# Substitutions in a minibinder against SigY

Target, RNA polymerase sigma factor SigY from Bacillaceae (possibly one domain): MEQEEDIYLIQGAITGDDDAFTQLFQKHYSFLYKYLLKLTLNEETSNDLAQETMMKCYTNLASFKGEGKFSTWMISIASRLYIDSIRKREREKKKANRLLHVLSRQLTFRSKSNGMEWSDTFSDFNQLPPETRTPILLRHYYGYTYEEIGTMLGIRTGTVKSRVHNGIKALRKEWDHDDESTG

Starting minibinder, 71 residues: SLIEEVLEGVREIQERHPDNTYEPFQYVREVLKANPDNPELWRAVYRFARKYMPILAILIALFKLDQALDQ

The predicted pose of the binder on its target:
């Protein structure tokens, strides 16, 4: 049903109906923004990438073959754009570490007696390389198969599995060496 | 108690799918949605995940972020 509605809007947009593309964009923007925000943990970067993604979708819409969901195709474009901007990401990571701390306090602000510390968890995720972070999010948050992720990112399924496994192993090793001071 | 039951459920699901955090995350997501007025459950599940299942802890934090955006 949702996928059939998308196909109708896509056909209109391909033939030059910009209102059809606007409707398609509006329909999927919240999903795209939430995906990018989880990936980047940075509102400005997420907005920039979302805009870049939608422009790429607009200019390449005729190449969408309709064999899968539009949202999956859109996310594959977004993910590739994100990974391609790695050097800019490294500079923004230093800035984003402070933002992650602020966001974590906003999300966990009920009481210090609650004892939750989001900043370390967001920092751990943000420390993963983009090539590792992206497939972990796609696999474990969104439920894409390793084969689907390979197609989305343009890499072999075995590479996806290896990156996810090594990322999980690295996180477990880091957390195994952490001592919580709680008694 | 509910907390003990939920944590045992997470362990059972993880044992059946040792490389797949999506399944225990789906279980946790449904449980938290069904118990919106239980912050102690939220904290217990998060702290368990933080100690034993780092990917699950990350997924829970990201789920909390999504909920904040949906208000």
């Amino acid at each position: 049903m949702e996928q059939e509605e998308d196909i109708y809007l896509i056909q209109g947009a391909i033939t030059g109906d910009d209102d059809a593309f606007t409707q398609l964009f509006q329909k999927h923007y919240s999903f795209l923004y939430k995906y990018l925000l989880k990936l980047t943990l940075n509102e400005e970067t997420s907005n920039d990438l979302a805009q870049e993604t939608m422009m790429k979708c607009y200019t390449n819409l005729a190449s969408f073959k309709g064999e899968g969901k539009f949202s999956t195709w859109m996310i594959s474009i977004a993910s590739r754009l994100y990974i391609d901007s790695i050097r800019k990401r490294e500079r923004e990571k230093k800035k984003a570490n402070r933002l992650l701390h602020v966001l974590s306090r906003q999300l966990t602000f009920r009481s210090k007696s609650n004892g939750m510390e989001w900043s370390d968890t967001f920092s751990d995720f943000n420390q993963l390389p983009p090539e590792t972070r992206t497939p972990i999010l796609l696999r474990h948050y969104y439920g894409y198969t390793y084969e689907e992720i390979g197609t989305m990112l343009g890499i072999r399924t075995g590479t996806v599995k290896s990156r996810v496994h090594n990322g999980i192993k690295a996180l477990r090793k880091e957390w195994d060496h952490d001592d919580e001071s709680t008694g | 108690s509910l907390i003990e039951e939920v944590l045992e459920g997470v362990r059972e699901i993880q044992e059946r799918h040792p490389d797949n955090t999506y399944e225990p995350f789906q279980y946790v997501r449904e449980v938290l949605k069904a118990n919106p007025d239980n912050p102690e459950l939220w904290r217990a599940v998060y702290r368990f995940a933080r100690k034993y299942m780092p990917i699950l802890a990350i997924l829970i934090a990201l789920f909390k972020l999504d909920q904040a955006l949906d208000q």

The site was mostly helical. Binder helix 4 lay along a hydrophobic stretch of the target that included L37, W118, F122, F125 and L171, with target K34 and K38 near its end. Helix 2 met target H140 and Y141, while helix 3 faced the target from M116 to D124.

All structures and outcomes here were computed, and none was tested experimentally. Each variant was built from the current lead and compared with it.

## T21S and K64V

Predicted affinity was about the same with T21S and K64V, so the starting design remained the lead. Serine preserved the backbone hydrogen bond from binder position 21 to target H140. In helix 4, V64 touched target L107, whereas the lysine had rested against W118.

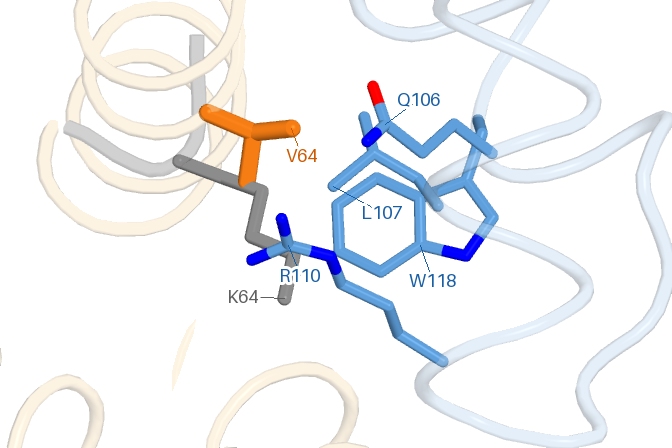
K64V near target L107 and W118, with the old side chain gray, the new one orange and target residues blue. Throughout, dashed lines are the polar contacts of just the one model drawn; only those that persist from model to model count as bonds in the text.

## L69V

L69V was predicted to improve binding and became the current lead. Near the end of helix 4, leucine had contacted target K34 and L37, while valine met Y33 and K34. Binder L65 and D66 gained contacts with target K38 and K34, respectively, suggesting that the shorter side chain let the helix settle closer.

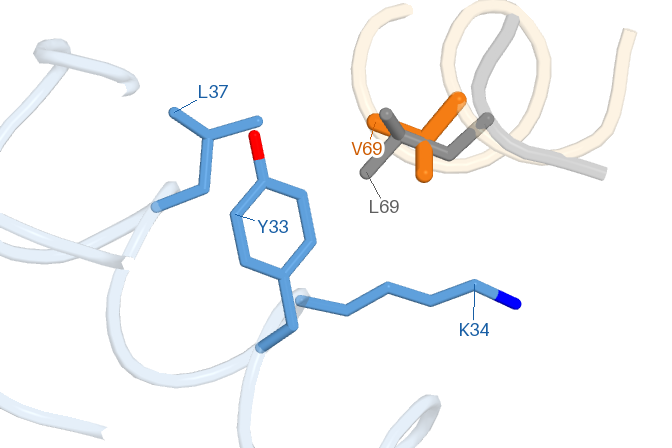
L69V beside target Y33, K34 and L37.

## L59D

L59D left predicted binding essentially unchanged and was not kept. The helix 4 leucine had touched target H140 and Y141, and aspartate reached only Y141. A hydrophobic side chain appeared dispensable here.

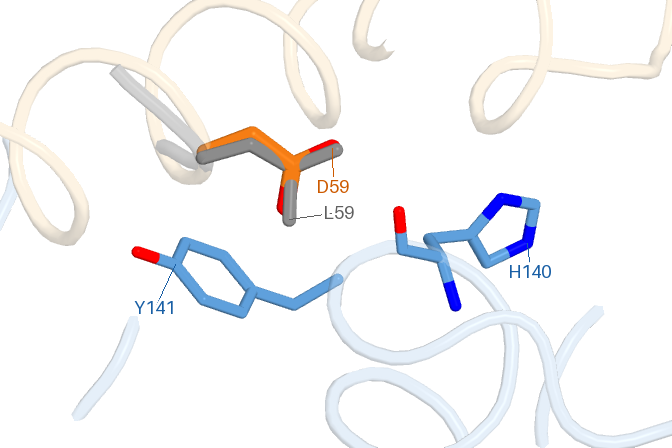
L59D with target H140 and Y141.

## R16E and P54K

Together, R16E and P54K were computed to be neutral, and the lead stood. Position 16, in helix 1, had no lasting target contact with either charge. At the start of helix 4, lysine retained the proline's contact with target W175 but lost R172.

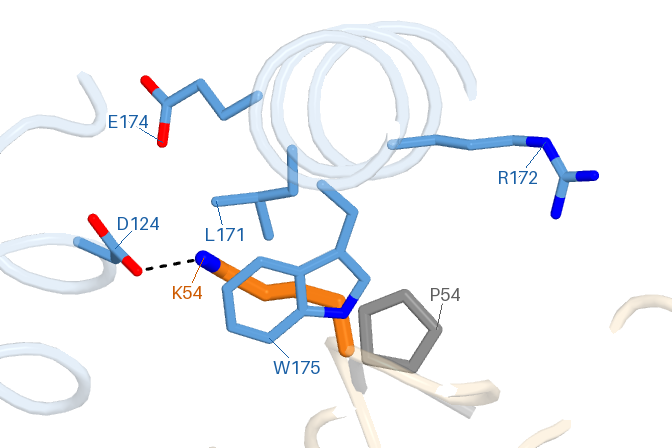
P54K near target R172 and W175.

## Y46R

Predicted affinity was lower with Y46R, which was dropped. The helix 3 tyrosine had nestled against target M116, W118 and T121, hydrogen-bonding to T121. Arginine stayed beside W118 and bonded to the E117 backbone, but lost M116 and T121. Binder R50 also lost its salt bridge to target D124. The ring and hydroxyl probably fitted this patch better than a flexible, charged chain.

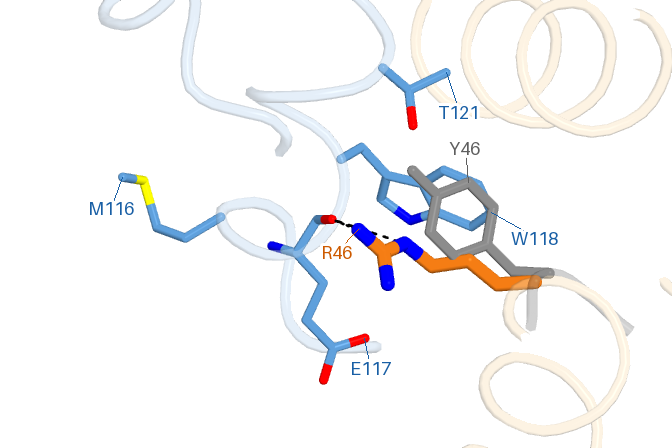
Y46R among target M116, E117, W118 and T121.

## L65F

L65F was predicted to diminish binding sharply and was discarded. In helix 4, phenylalanine kept the leucine's contacts with target L37, K38 and F122 and added L41, L100 and L103. However, distant binder Y22 lost contact with target H140 and Y141. The larger ring may have shifted the whole binder.

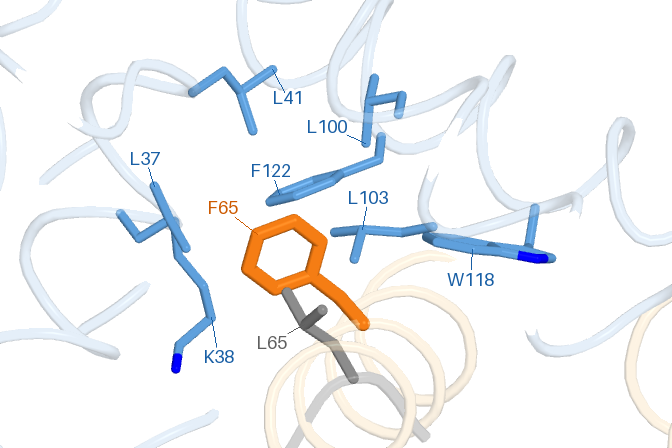
L65F surrounded by target L37, K38, L41, L100, L103 and F122.

## F25N

F25N was computed to be strongly unfavorable and was not adopted. The helix 2 phenylalanine had leaned against target Y141. Asparagine instead hydrogen-bonded to the H140 backbone, and binder I55 lost contact with that histidine. The new polar bond apparently could not replace the aromatic packing.

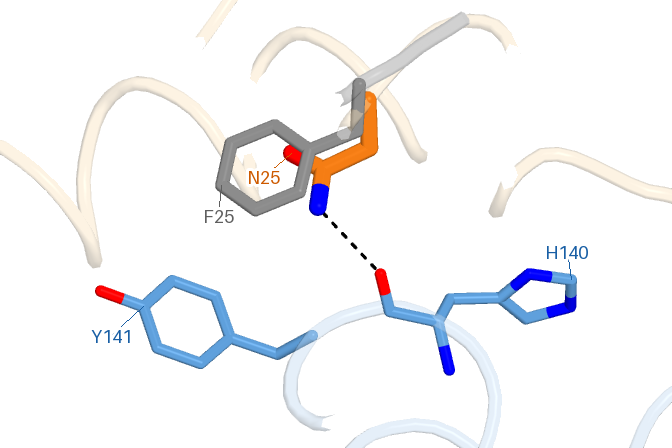
F25N next to target H140 and Y141.

## F25L and W42A

Combining F25L with W42A was predicted to impair binding, so neither was kept. L25 still touched target Y141, but alanine in helix 3 gave up the tryptophan's contacts with target M116 and W118. That lost surface was a plausible cause, although the two effects could not be separated.

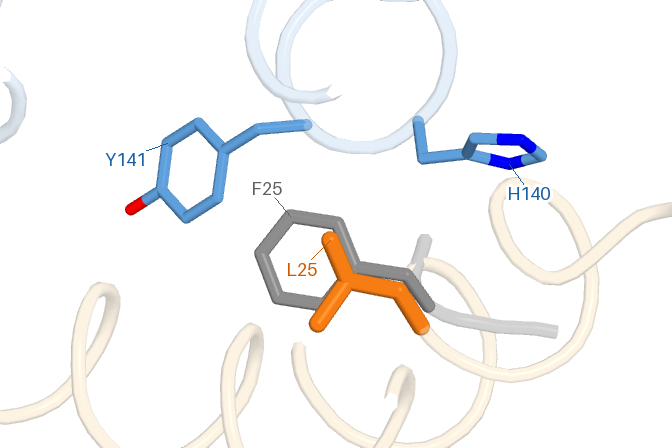
F25L alongside target H140 and Y141.

## I55V

With I55V, predicted affinity hardly moved and the lead was retained. Valine, early in helix 4, touched target H140 and I168 just as isoleucine had, so the extra carbon seemed to add little.

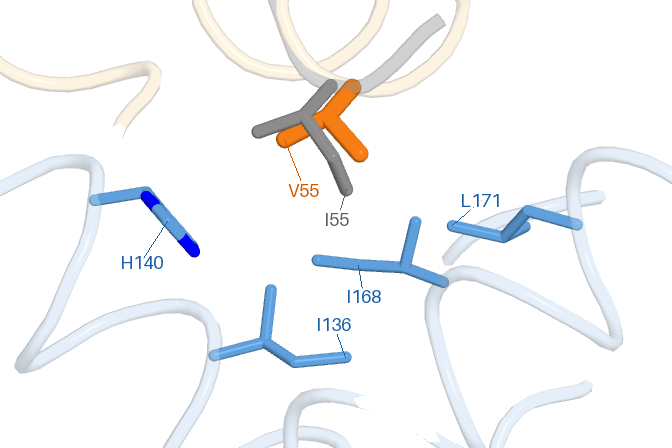
I55V near target H140 and I168.

## I58Q

I58Q lowered predicted affinity and was set aside. Isoleucine in helix 4 had sat against target T121, F125 and L171. Glutamine stayed with T121 and bonded to its backbone, but lost both hydrophobic partners. An amide was probably ill suited to this largely nonpolar pocket.

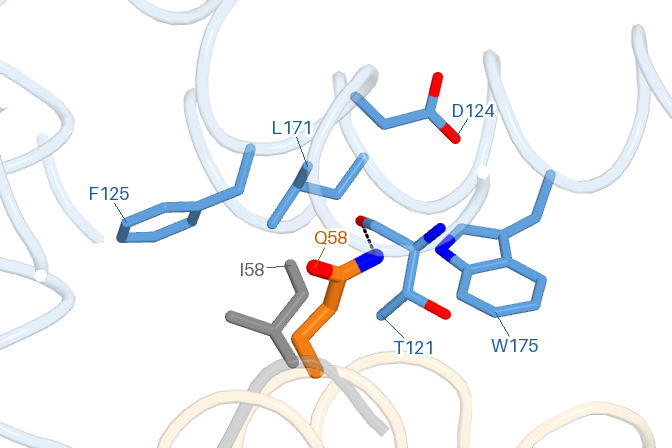
I58Q with target T121, F125 and L171.

## Y46E and D70P

Predicted affinity was much lower with Y46E and D70P, and both were dropped. E46 held none of the tyrosine's target contacts. At the end of helix 4, proline only grazed target K34, with which aspartate had formed a salt bridge. Either loss could have contributed, as could proline's tendency to disrupt helices.

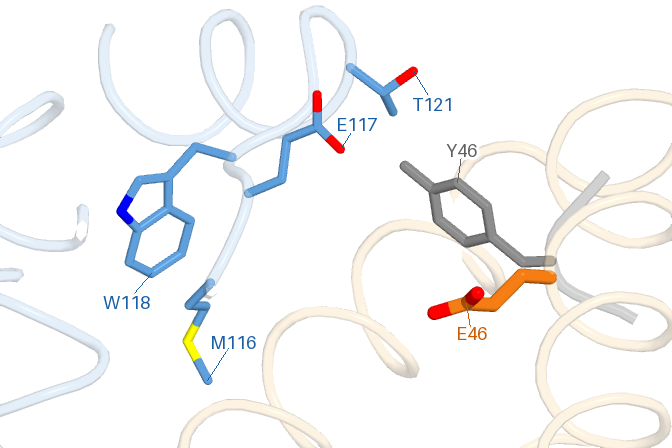
Y46E near target M116, E117, W118 and T121.

## E12R and P54Q

The pair E12R and P54Q was computed to be unfavorable and was not carried forward. Position 12, in helix 1, stayed clear of the target. Q54 kept target W175 but lost R172, and neighboring binder I55 lost target H140 and I168. Because the neutral P54K variant had also lost R172, that contact alone was an unlikely explanation.

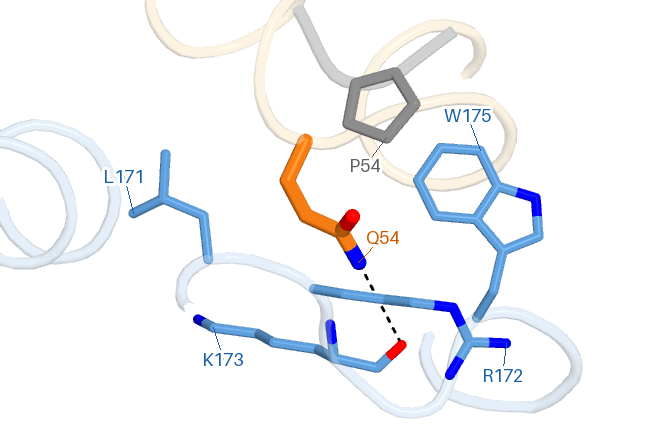
P54Q beside target R172 and W175.

## Y22N and P39R

Y22N with P39R made little difference to predicted binding, leaving the lead in place. In helix 2, asparagine lost the tyrosine's contacts with target Y141 and Y142, kept H140 and G143, and bonded to the H140 backbone. In helix 3, R39 lay against target N114, which proline had only brushed. Gains and losses may have offset each other.

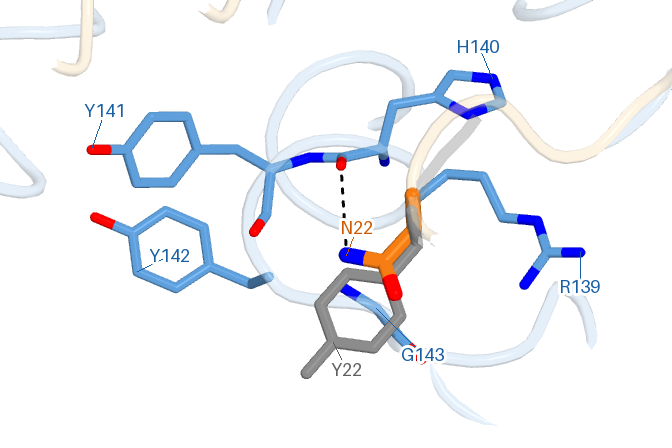
Y22N along target H140, Y141, Y142 and G143.

## L59K

L59K was predicted to impair binding severely and was discarded. Lysine kept target H140 but lost Y141, while binder T21 and Y22 both lost H140. Since aspartate had been tolerated here, the trouble probably lay in lysine's length or positive charge rather than polarity itself.

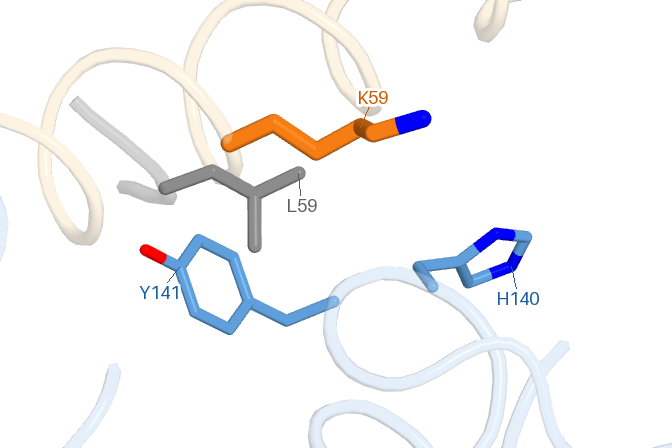
L59K facing target H140 and Y141.

## L65Y

L65Y was computed to be highly unfavorable, and leucine stayed. Tyrosine retained target L37 and F122, exchanging K38 for L41. Binder V69 moved from target Y33 and K34 to L37. As with phenylalanine, an aromatic ring seemed too bulky to leave the interface undisturbed.

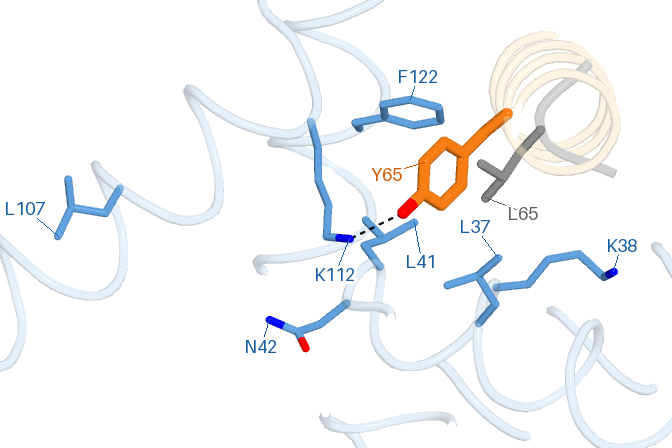
L65Y among target L37, K38, L41 and F122.

## E23I and R47D

E23I and R47D together were predicted to boost binding, and this variant became the current lead. Position 23, in helix 2, had no persistent target contact before or after. In helix 3, R47 had likewise had none in the preceding lead, and D47 sat near target E117, where like charges would normally repel. Binder K64 gained target L107, while binder R43 lost target M116. These contacts did not explain the gain, and neither substitution could be credited alone.

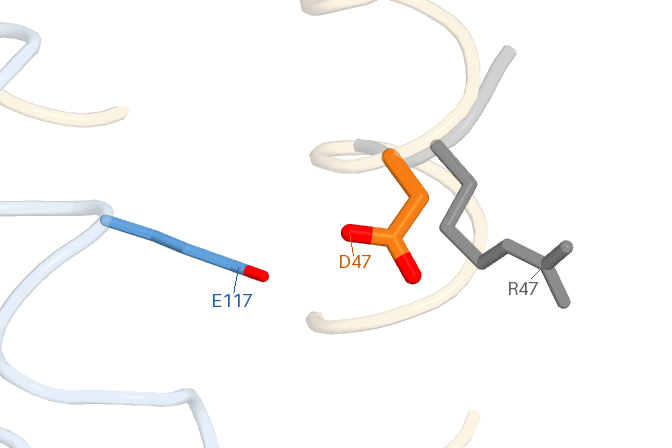
R47D near target E117.

## Q71E

Predicted affinity was similar with Q71E, which was not kept. The binder's terminal glutamine had no stable target partner, whereas glutamate formed a salt bridge with target R110. An ion pair at a mobile, water-exposed chain end may contribute little.

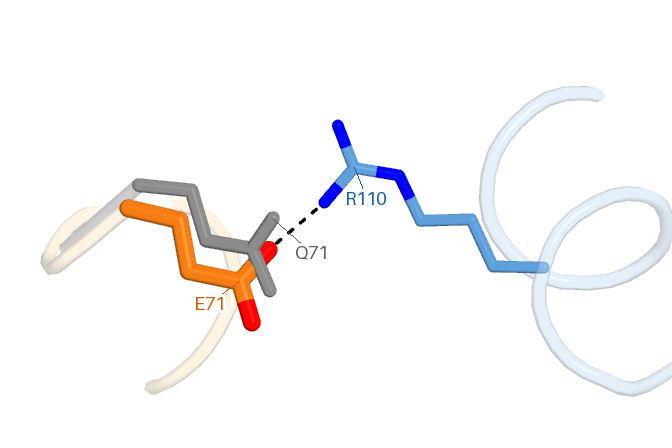
Q71E with target R110.

## R43V

R43V was computed to be neutral, so the lead was unchanged. The helix 3 arginine had only skimmed target S113, and valine made no regular contact, consistent with a peripheral position.

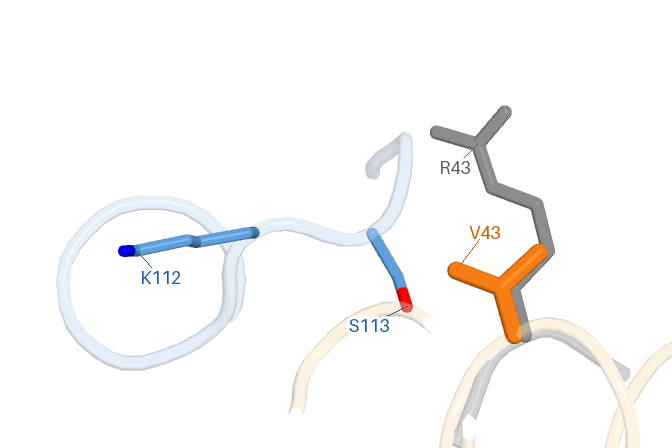
R43V near target K112 and S113.

## The best design

The best design carried E23I, R47D and L69V. Its predicted affinity was higher than that of the starting design, and its interface was modelled with confidence.

Final sequence: SLIEEVLEGVREIQERHPDNTYIPFQYVREVLKANPDNPELWRAVYDFARKYMPILAILIALFKLDQAVDQ

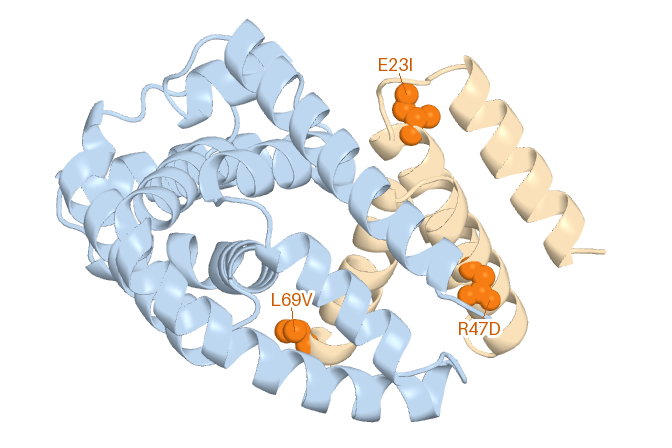
The final complex, with the target pale blue, the binder pale orange and side chains that differ from the start as orange spheres.

## What SigY wants from a binder

The predictions favored a well-fitted nonpolar face on helix 4: isoleucine at binder position 58 against target F125 and L171, leucine at 65 against target L37 and K38, and the smaller valine at 69 against target Y33 and K34. Binder F25 against target Y141 and binder Y46 against target W118 and T121 supported the interface from other helices, and aromatic residues were preferred at both.

Binder A61 and L62 completed the nonpolar face, and salt bridges joined binder R50 to target D124 and D178, D66 to target K38, and D70 to target K34. None of these binder residues was varied alone, so their importance remained uncertain.

The predictions argued against aromatic bulk at binder position 65, lysine at 59, and polar or charged replacements such as F25N, Y46R and I58Q. They left room for valine at 43 or 55, aspartate at 59 and glutamate at 71. An added hydrogen bond or salt bridge did not by itself raise predicted affinity, and preserving the nonpolar fit appeared to matter more.